An aspartate in a surface loop is the most distinctive residue of this site, with arginines of the starting nanobody gathered around it and a helix bearing a glutamate nearby. The target is UPF0310 protein KC708_14295 from an Anaerolineae bacterium. Every structure and binding effect described here is computed, and none is measured.

Target sequence: MSRYWIGIASSNHVAIGVEGGFCQLGHGKHTPVMRLKPDDWLIYYAPRTQLKGGDKVQSFVAIGQILEGEPYQHAQTEQFTPWRRDVNYLDAETAPIRPLLHILNCIHDPQHWGMQFRRSLFEIDQHDFEIIADAMNVSEAVEPQAG

Starting nanobody: QVQLVESGGGLVQAGDSLRLSCAASGRTSSIAGMGWFRQALGKEREFVAVIGWVSGRTYYTDSVKGRFTISRDNAKNTVYLQMNSLKPEDTAVYYCARIRGNIARVLRGDTSYAYWGQGTQVTVSS

Co-folded model of the target and the binder:
């Protein structure tokens, strides 16, 4: 049974992960990527273009399905070996969050919605996943295979 | 729907240059990379050159390093391949590829992450 997740990262970091076919969460921490299992879905929300500074994005910027395999470390530098999982990213459009604030179950307080997105990773229900996938124009690609 | 329009192929002599171009049209908001693969008669399609769309990182197969240069124009969703010092062994159909993610796997032949153009013939005579 697939689970659905929102991960939070700056859009520049998400873009590198999409190019490489992987995810990193919580600045390379092990625990968040261990929560993800094969066939789970990951949606990235980006508050800004860069971790520090940058421009406002406030959008869902990537969506993919977690691939087979275990979490693994990658040596980005001698001193930084972040944990990763491989992801099958879809060909998706960016979707701003603001039009969705009042229809997403995971948004408990639309006036203070940003508090929830200070986390690095949280689970969502199927309703929210389908709303976001539709907004990102990938509804057909995320449907269970018939037959 | 994404379409890829290739141009610039042709017949040339060894030592000549050619410039290929490929424009992606339609929905293009999720390009992770673009590049070129080639298929010689009776052989499997092979990676030639790829550029990461956001990062600008370039990847080349060993046989073309120093001779071929890939570049991009993000505003036009267009990738270019400058092919210098062409050799008869460069003869192939050159396919533009739009990559939606996982560039490393595409370079190793996993076609599930790539959308392909129809190809343009490059023929290098001796």
């Amino acid at each position: 049974m697939s689970r659905y997740w929102i991960g939070i990262a700056s859009s520049n970091h998400v873009a590198i992960g999409v190019e490489g076919g992987f995810c990193q969460l919580g600045h390379g921490k092990h625990t968040p990527v261990m929560r993800l299992k094969p066939d789970d879905w990951l949606i990235y929300y980006a508050p800004r273009t860069q971790l520090k500074g940058g421009d406002k994005v406030q959008s869902f910027v990537a969506i993919g399905q977690i691939l087979e395999g275990e979490p693994y470390q990658h040596a980005q530098t001698e001193q930084f070996t972040p944990w990763r999982r491989d992801v099958n990213y879809l060909d998706a459009e960016t979707a701003p969050i603001r039009p969705l604030l009042h229809i997403l179950n995971c948004i408990h307080d639309p006036q203070h919605w940003g508090m929830q997105f200070r986390r690095s990773l949280f689970e969502i229900d199927q309703h929210d996943f389908e709303i976001i996938a539709d907004a990102m124009n990938v509804s057909e690609a995320v449907e269970p295979q018939a037959g | 729907q994404v379409q890829l329009v290739e141009s610039g192929g042709g017949l040339v002599q060894a030592g000549d240059s050619l410039r290929l171009s490929c424009a992606a049209s339609g929905r293009t908001s999720s390009i992770a990379g673009m590049g070129w693969f080639r298929q010689a008669l009776g052989k499997e399609r092979e990676f030639v050159a790829v550029i990461g769309w956001v990062s600008g990182r370039t990847y080349y197969t060993d046989s073309v390093k120093g001779r071929f240069t890939i570049s991009r124009d993000n505003a036009k969703n267009t990738v270019y391949l400058q092919m210098n010092s062409l050799k008869p062994e460069d003869t192939a159909v050159y396919y533009c590829a739009r990559i939606r993610g996982n560039i490393a796997r595409v370079l190793r032949g996993d076609t599930s992450y790539a959308y392909w153009g129809q190809g343009t013939q490059v023929t290098v005579s001796s």

Numbering runs sequentially along each chain, not by an antibody scheme. The aspartate is target D91 and the glutamate is target E19. Residues belong to the binder unless marked as the target's. Each candidate is compared with the parent, the best design so far.

The first candidate is R27Y/S29T/R100L/G101N. In CDR1, R27 hydrogen-bonds to the target's D91 backbone and forms a salt bridge with its E93, which S29 also touches. In CDR3, R100 hydrogen-bonds to target N88 and Y89, while G101 grazes the helix. The candidate ranks worse, with no reliable pose. Removing two arginines beside an acidic loop may be responsible.

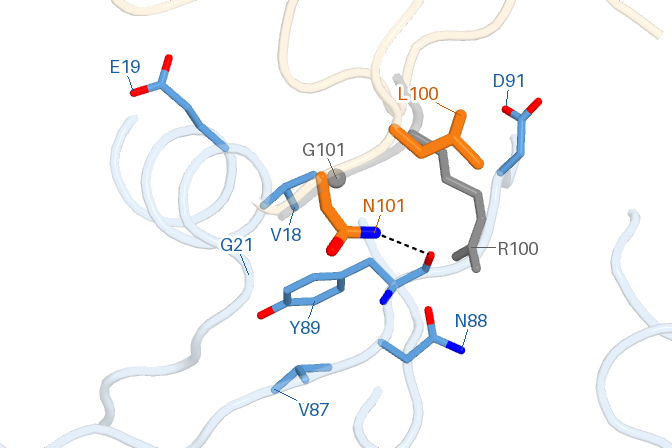
R100L and G101N near target V18, N88, Y89 and D91, with old side chains in gray, new ones in orange and the target in blue. Here and below, any dashes link polar atoms that lie close in one sampled model; the discussion ignores those that don't recur across predictions.

S29T/R100I/R105Q/Y113V again alters S29 and R100, along with R105, which pairs with target D86, and Y113, which lies against target N88. The predicted effect is negative, and the binder's placement is uncertain. Several contacts with the target's strand are disturbed together, so no one edit can be blamed.

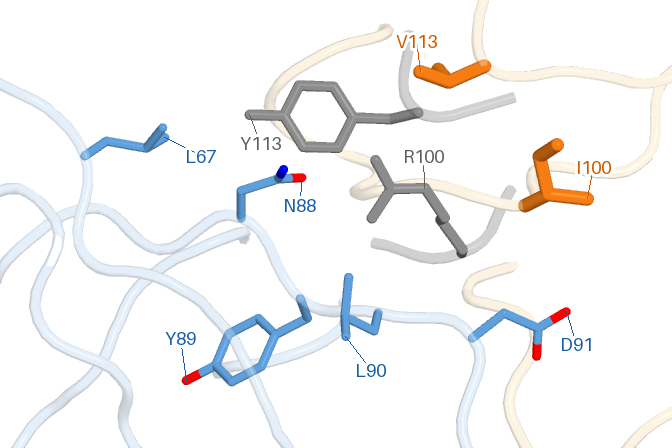
R100I and Y113V near target N88, Y89 and D91.

R27Y/V54R/G101D replaces the arginine facing target E93, a CDR2 valine resting on target A15, and the CDR3 glycine. Predicted affinity decreases, and no dependable pose emerges. Tyrosine cannot form the salt bridge, though either other edit could also contribute.

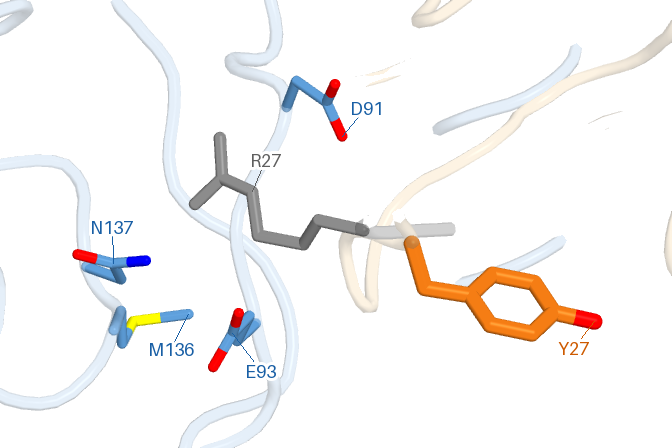
R27Y, overlaid on the parent's pose, near target D91 and E93.

N102G removes a CDR3 side chain that lies on target G21, at a position whose backbone bonds to those of target V18 and E19. It ranks far better and becomes the parent. G102 keeps the bond to V18 of the target, and R105 gains hydrogen bonds to the target backbone at G21 and V87. Glycine's flexibility may let this particular loop settle more comfortably.

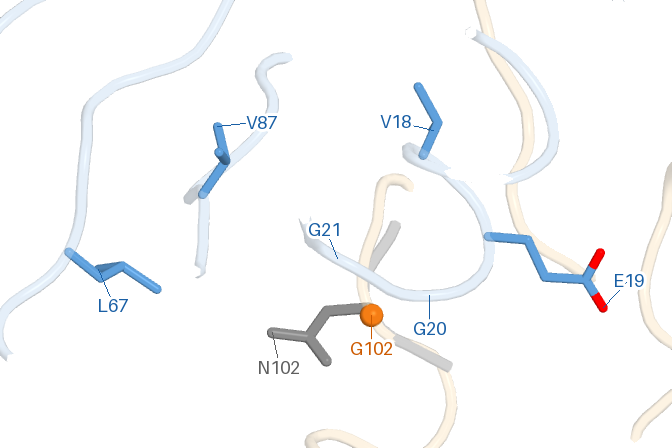
N102G near target V18, E19, G20 and G21.

S30R/R57S/R100Y changes a serine that now only brushes target V18, V61 and the D91 loop, an arginine with no lasting contact, and the arginine bonded to target N88 and Y89. It is predicted to be severely damaging and has no convincing pose. A long, charged side chain at 30 may fit poorly beside the target's valines.

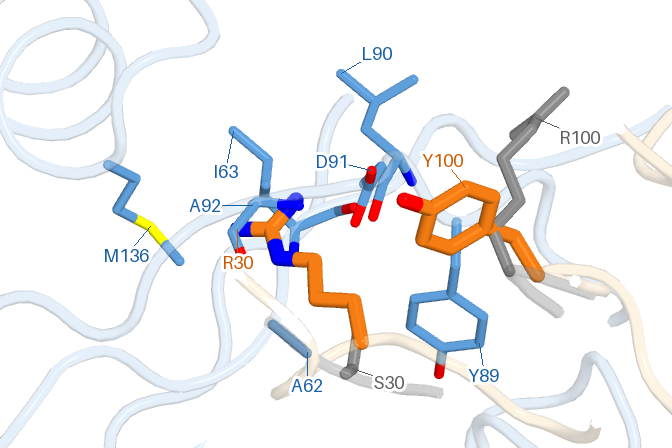
S30R and R100Y, overlaid on the parent's pose, near target Y89, L90, D91 and A92.

S30I/R100Y/G101N revisits that serine and R100, together with the glycine skimming target V18 and G21. Predicted affinity increases greatly, and all three edits are carried forward. I30 nestles among target V14, A15, V18 and V61, Y100 lies on target L90 and D91, and N101 hydrogen-bonds to target N88 and Y89. T28 also gains a backbone bond to target T94. Isoleucine plausibly covers the nonpolar patch while asparagine takes over the old arginine's bonds. R100Y and G101N each appeared in a losing candidate, so an edit should not be judged by its company.

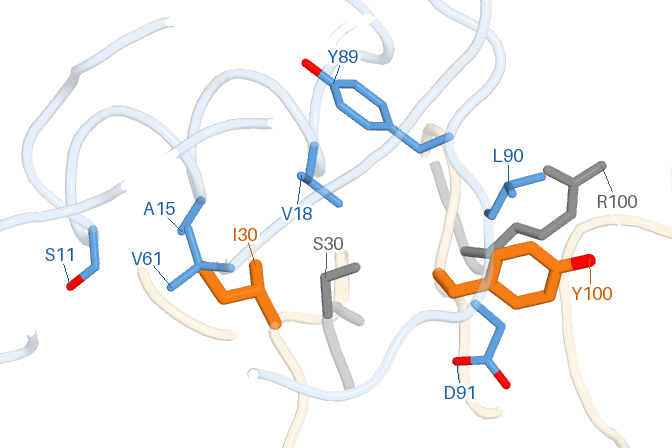
S30I and R100Y near target A15, V18, V61, L90 and D91.

S55D/N101G alters the CDR2 serine that hydrogen-bonds to target E19 and the asparagine bonded to target N88 and Y89. This pair ranks worse. D55 sets a negative charge beside the glutamate, and G101 scarcely reaches the strand. Repulsion, lost hydrogen bonds or both could explain it.

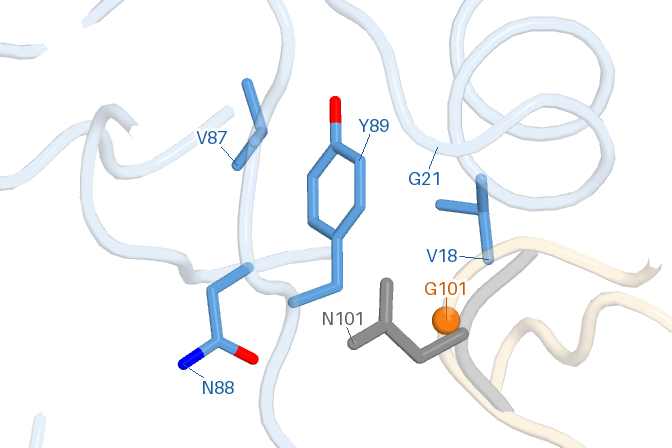
N101G near target V18, N88 and Y89.

I30T/V54A shrinks the isoleucine in the nonpolar patch and the valine on target A15. It is predicted to be advantageous and becomes the parent. T30 still touches target A15 and V18 and adds a hydrogen bond to the target's V61 backbone. A54 contacts target A15 and I16, and the backbone at both 54 and 55 now bonds to target E19. The smaller alanine may let CDR2 approach the helix more closely.

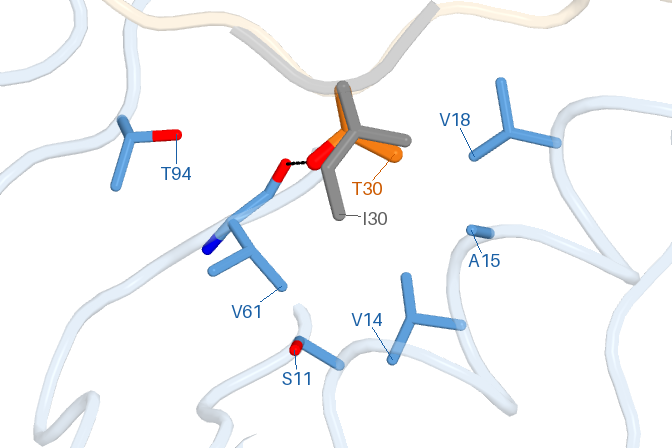
I30T near target V14, A15, V18 and V61.

N101Q/G102N lengthens the amide that bonds to target N88 and Y89 and replaces the glycine bonded to target V18. The edits are predicted to be tolerated, without gain, so the parent stays. Q101 keeps the same bonds and N102 regains its contacts with target E19 and G21, but A54 loses its hold on the helix. Glycine at 102 therefore seems dispensable in this setting.

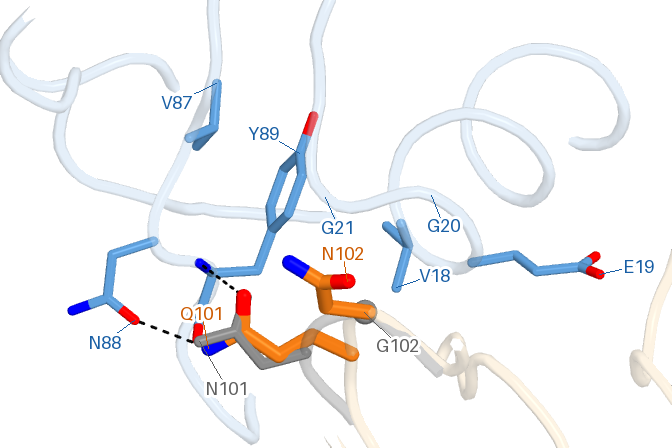
N101Q and G102N near target V18, E19, G21, N88 and Y89.

T30I/G102D/R108S/A114V changes the threonine bonded to target V61, the same glycine, and two CDR3 residues with no steady target contact. The predicted effect is positive, and this is the new parent. I30 again spans the nonpolar patch, and D102 keeps the backbone bond while resting on target G20 and G21. Y113 takes over from N101 in bonding to target N88. Fuller packing may help, but S108 and V114, still without steady contacts, could act indirectly.

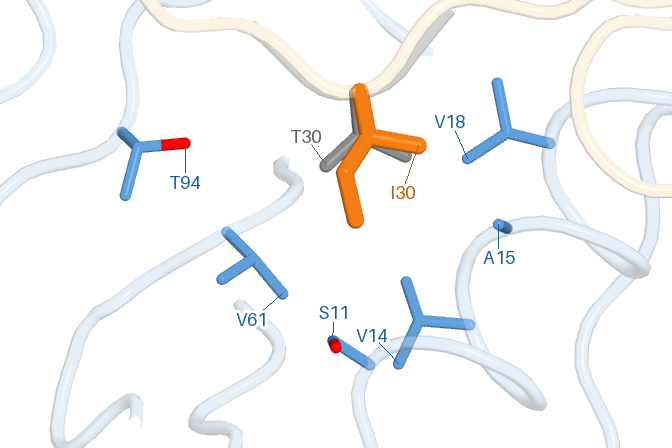
T30I near target V14, A15, V18 and V61.

D102G/A104L/Y113G edits the aspartate on the target's glycines, an alanine that makes no regular contact, and the tyrosine bonded to target N88. Predicted affinity is about unchanged, and the parent is kept. G102 retains its backbone bond, while L104 and G113 do not engage the target. N101 returns to target N88, perhaps compensating for the tyrosine.

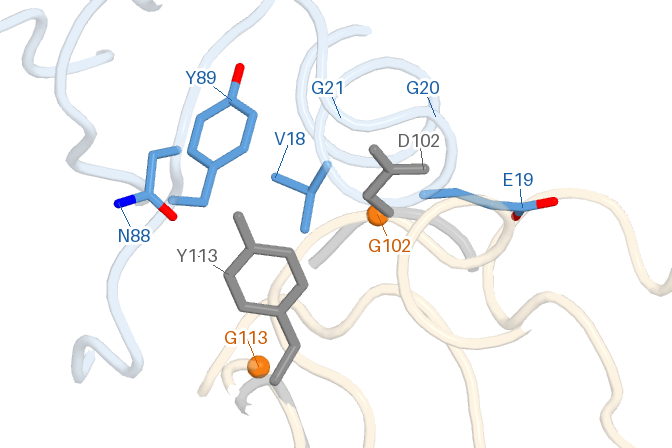
D102G and Y113G near target V18, G20, G21 and N88.

A54V/Y100R/D102N/Y113A replaces the alanine against the helix, the tyrosine covering target Y89, L90 and D91, and again D102 and Y113. It ranks far worse. V54 touches only target A15, and the backbone bonds from 54 and 55 to target E19 vanish. R100 recovers its early hydrogen bonds, N102 keeps similar contacts, and A113 reaches nothing steadily. Since earlier candidates tolerated N102 and the loss of Y113, positions 54 and 100 are the likelier causes.

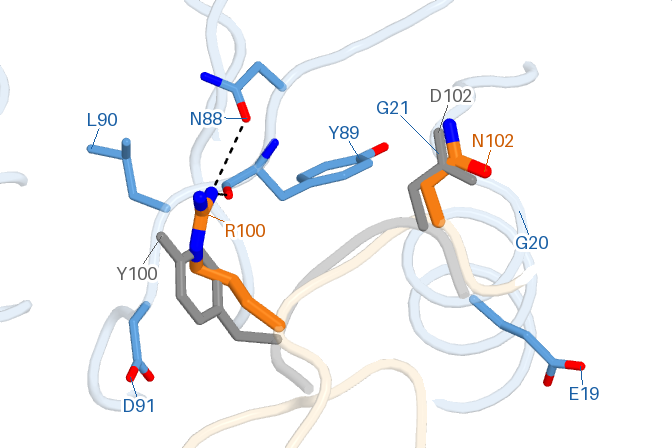
Y100R and D102N near target G21, N88, Y89, L90 and D91.

I30F/I31W/N101I alters the isoleucine in the patch, its neighbor that grazes target V18, and the asparagine against target Y89. The predicted effect is strongly negative, with no trustworthy pose. Two adjacent aromatic rings may be too bulky for this surface, although the amide at 101 is lost too.

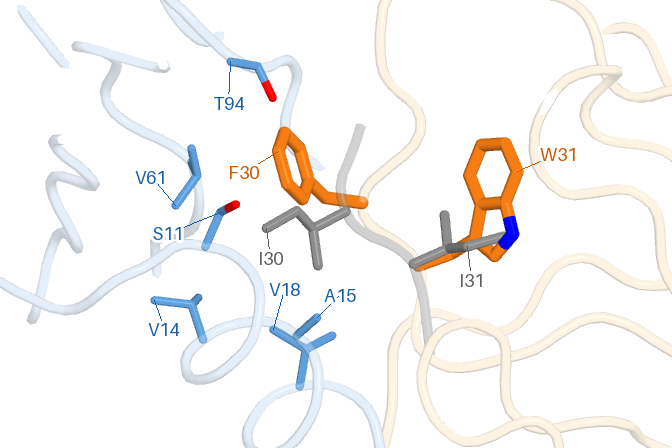
I30F and I31W, overlaid on the parent's pose, near target V14, A15, V18 and V61.

Y100N/D102V/I103K/Y113S changes both tyrosines on the target's strand, plus D102 and I103, whose backbones bond to target V18 and E19 respectively. Predicted affinity decreases sharply. N100 and K103 make only glancing contact, S113 has no steady partner, and V102 bonds to target E19 instead of V18. Lysine gains no salt bridge with that glutamate. Lost packing and a shifted backbone pairing probably both matter.

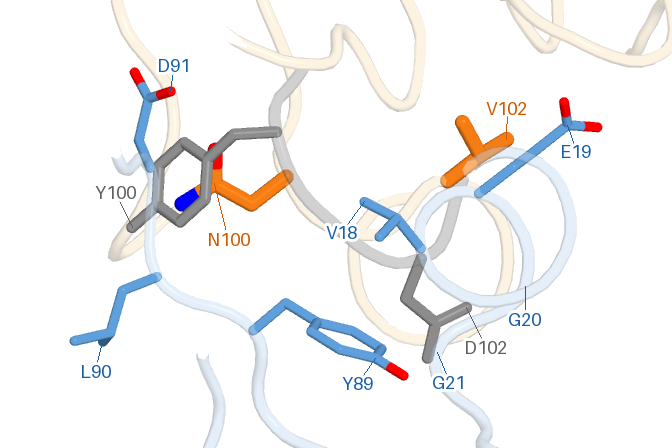
Y100N and D102V near target V18, E19, Y89 and D91.

R27Y/T28V/I30P/R105M replaces the arginine now paired with target D91, the threonine bonded to target T94, the isoleucine in the patch, and an arginine that just reaches target L67. It ranks much worse, and its pose is unresolved. Losing the salt bridge while proline constrains the backbone could undo CDR1's fit.

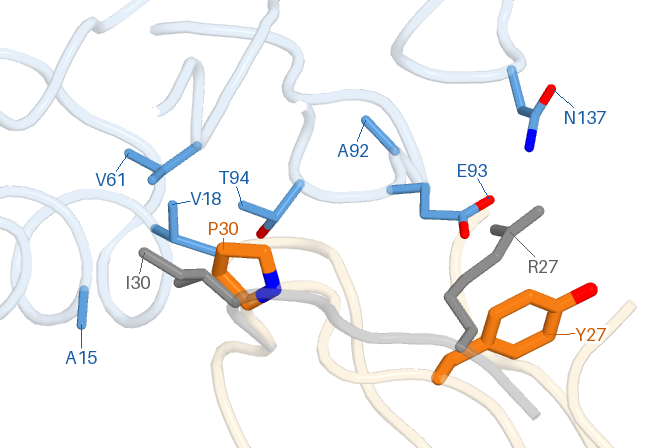
I30P and R27Y, overlaid on the parent's pose, near target V18, V61, E93 and T94.

D102S shortens the residue that rests on target G20 and G21 and bonds to target V18. The predicted effect is neutral, so the parent remains. S102 loses the packing but keeps the backbone bond, and N101 regains its bonds to the strand. The aspartate's charge appears unnecessary.

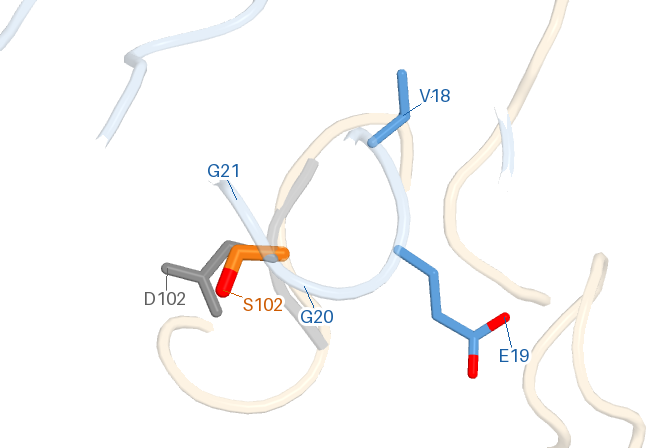
D102S near target V18, E19, G20 and G21.

The best design overall is thus the one produced by T30I/G102D/R108S/A114V. It differs from the start by S30I/V54A/R100Y/G101N/N102D/R108S/A114V, ranks far better, and has a confidently predicted interface.

Final nanobody: QVQLVESGGGLVQAGDSLRLSCAASGRTSIIAGMGWFRQALGKEREFVAVIGWASGRTYYTDSVKGRFTISRDNAKNTVYLQMNSLKPEDTAVYYCARIYNDIARVLSGDTSYVYWGQGTQVTVSS

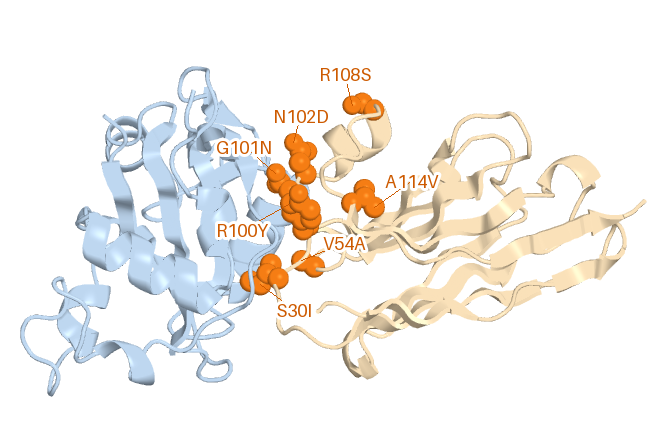
The final complex, with the target in pale blue, the binder in pale orange and side chains that differ from the start as orange spheres.

Against this target, the predictions favor a binder that holds both the helix and the stretch from N88 to T94. On the helix, they favor a medium, branched side chain at 30, isoleucine or threonine, in the patch around target V18 and V61. Alanine at 54 and serine at 55 suit the approach to target E19. Backbone bonds from 102 and 103 anchor CDR3, with glycine, serine, aspartate or asparagine workable at 102 depending on context, and isoleucine retained at 103.

On the other stretch, the favored design keeps R27 and the untested R98 paired with target D91, bonds the backbone of T28 to target T94, and lays tyrosine at 100 across target Y89 and L90. An amide at 101 or tyrosine at 113 can serve target N88.

The predictions disfavor tyrosine at 27, arginine, phenylalanine or proline at 30, a negative charge at 55, and giving up Y100 and I103. Each of these warnings comes from combined edits, so they mark likely risks rather than isolated effects.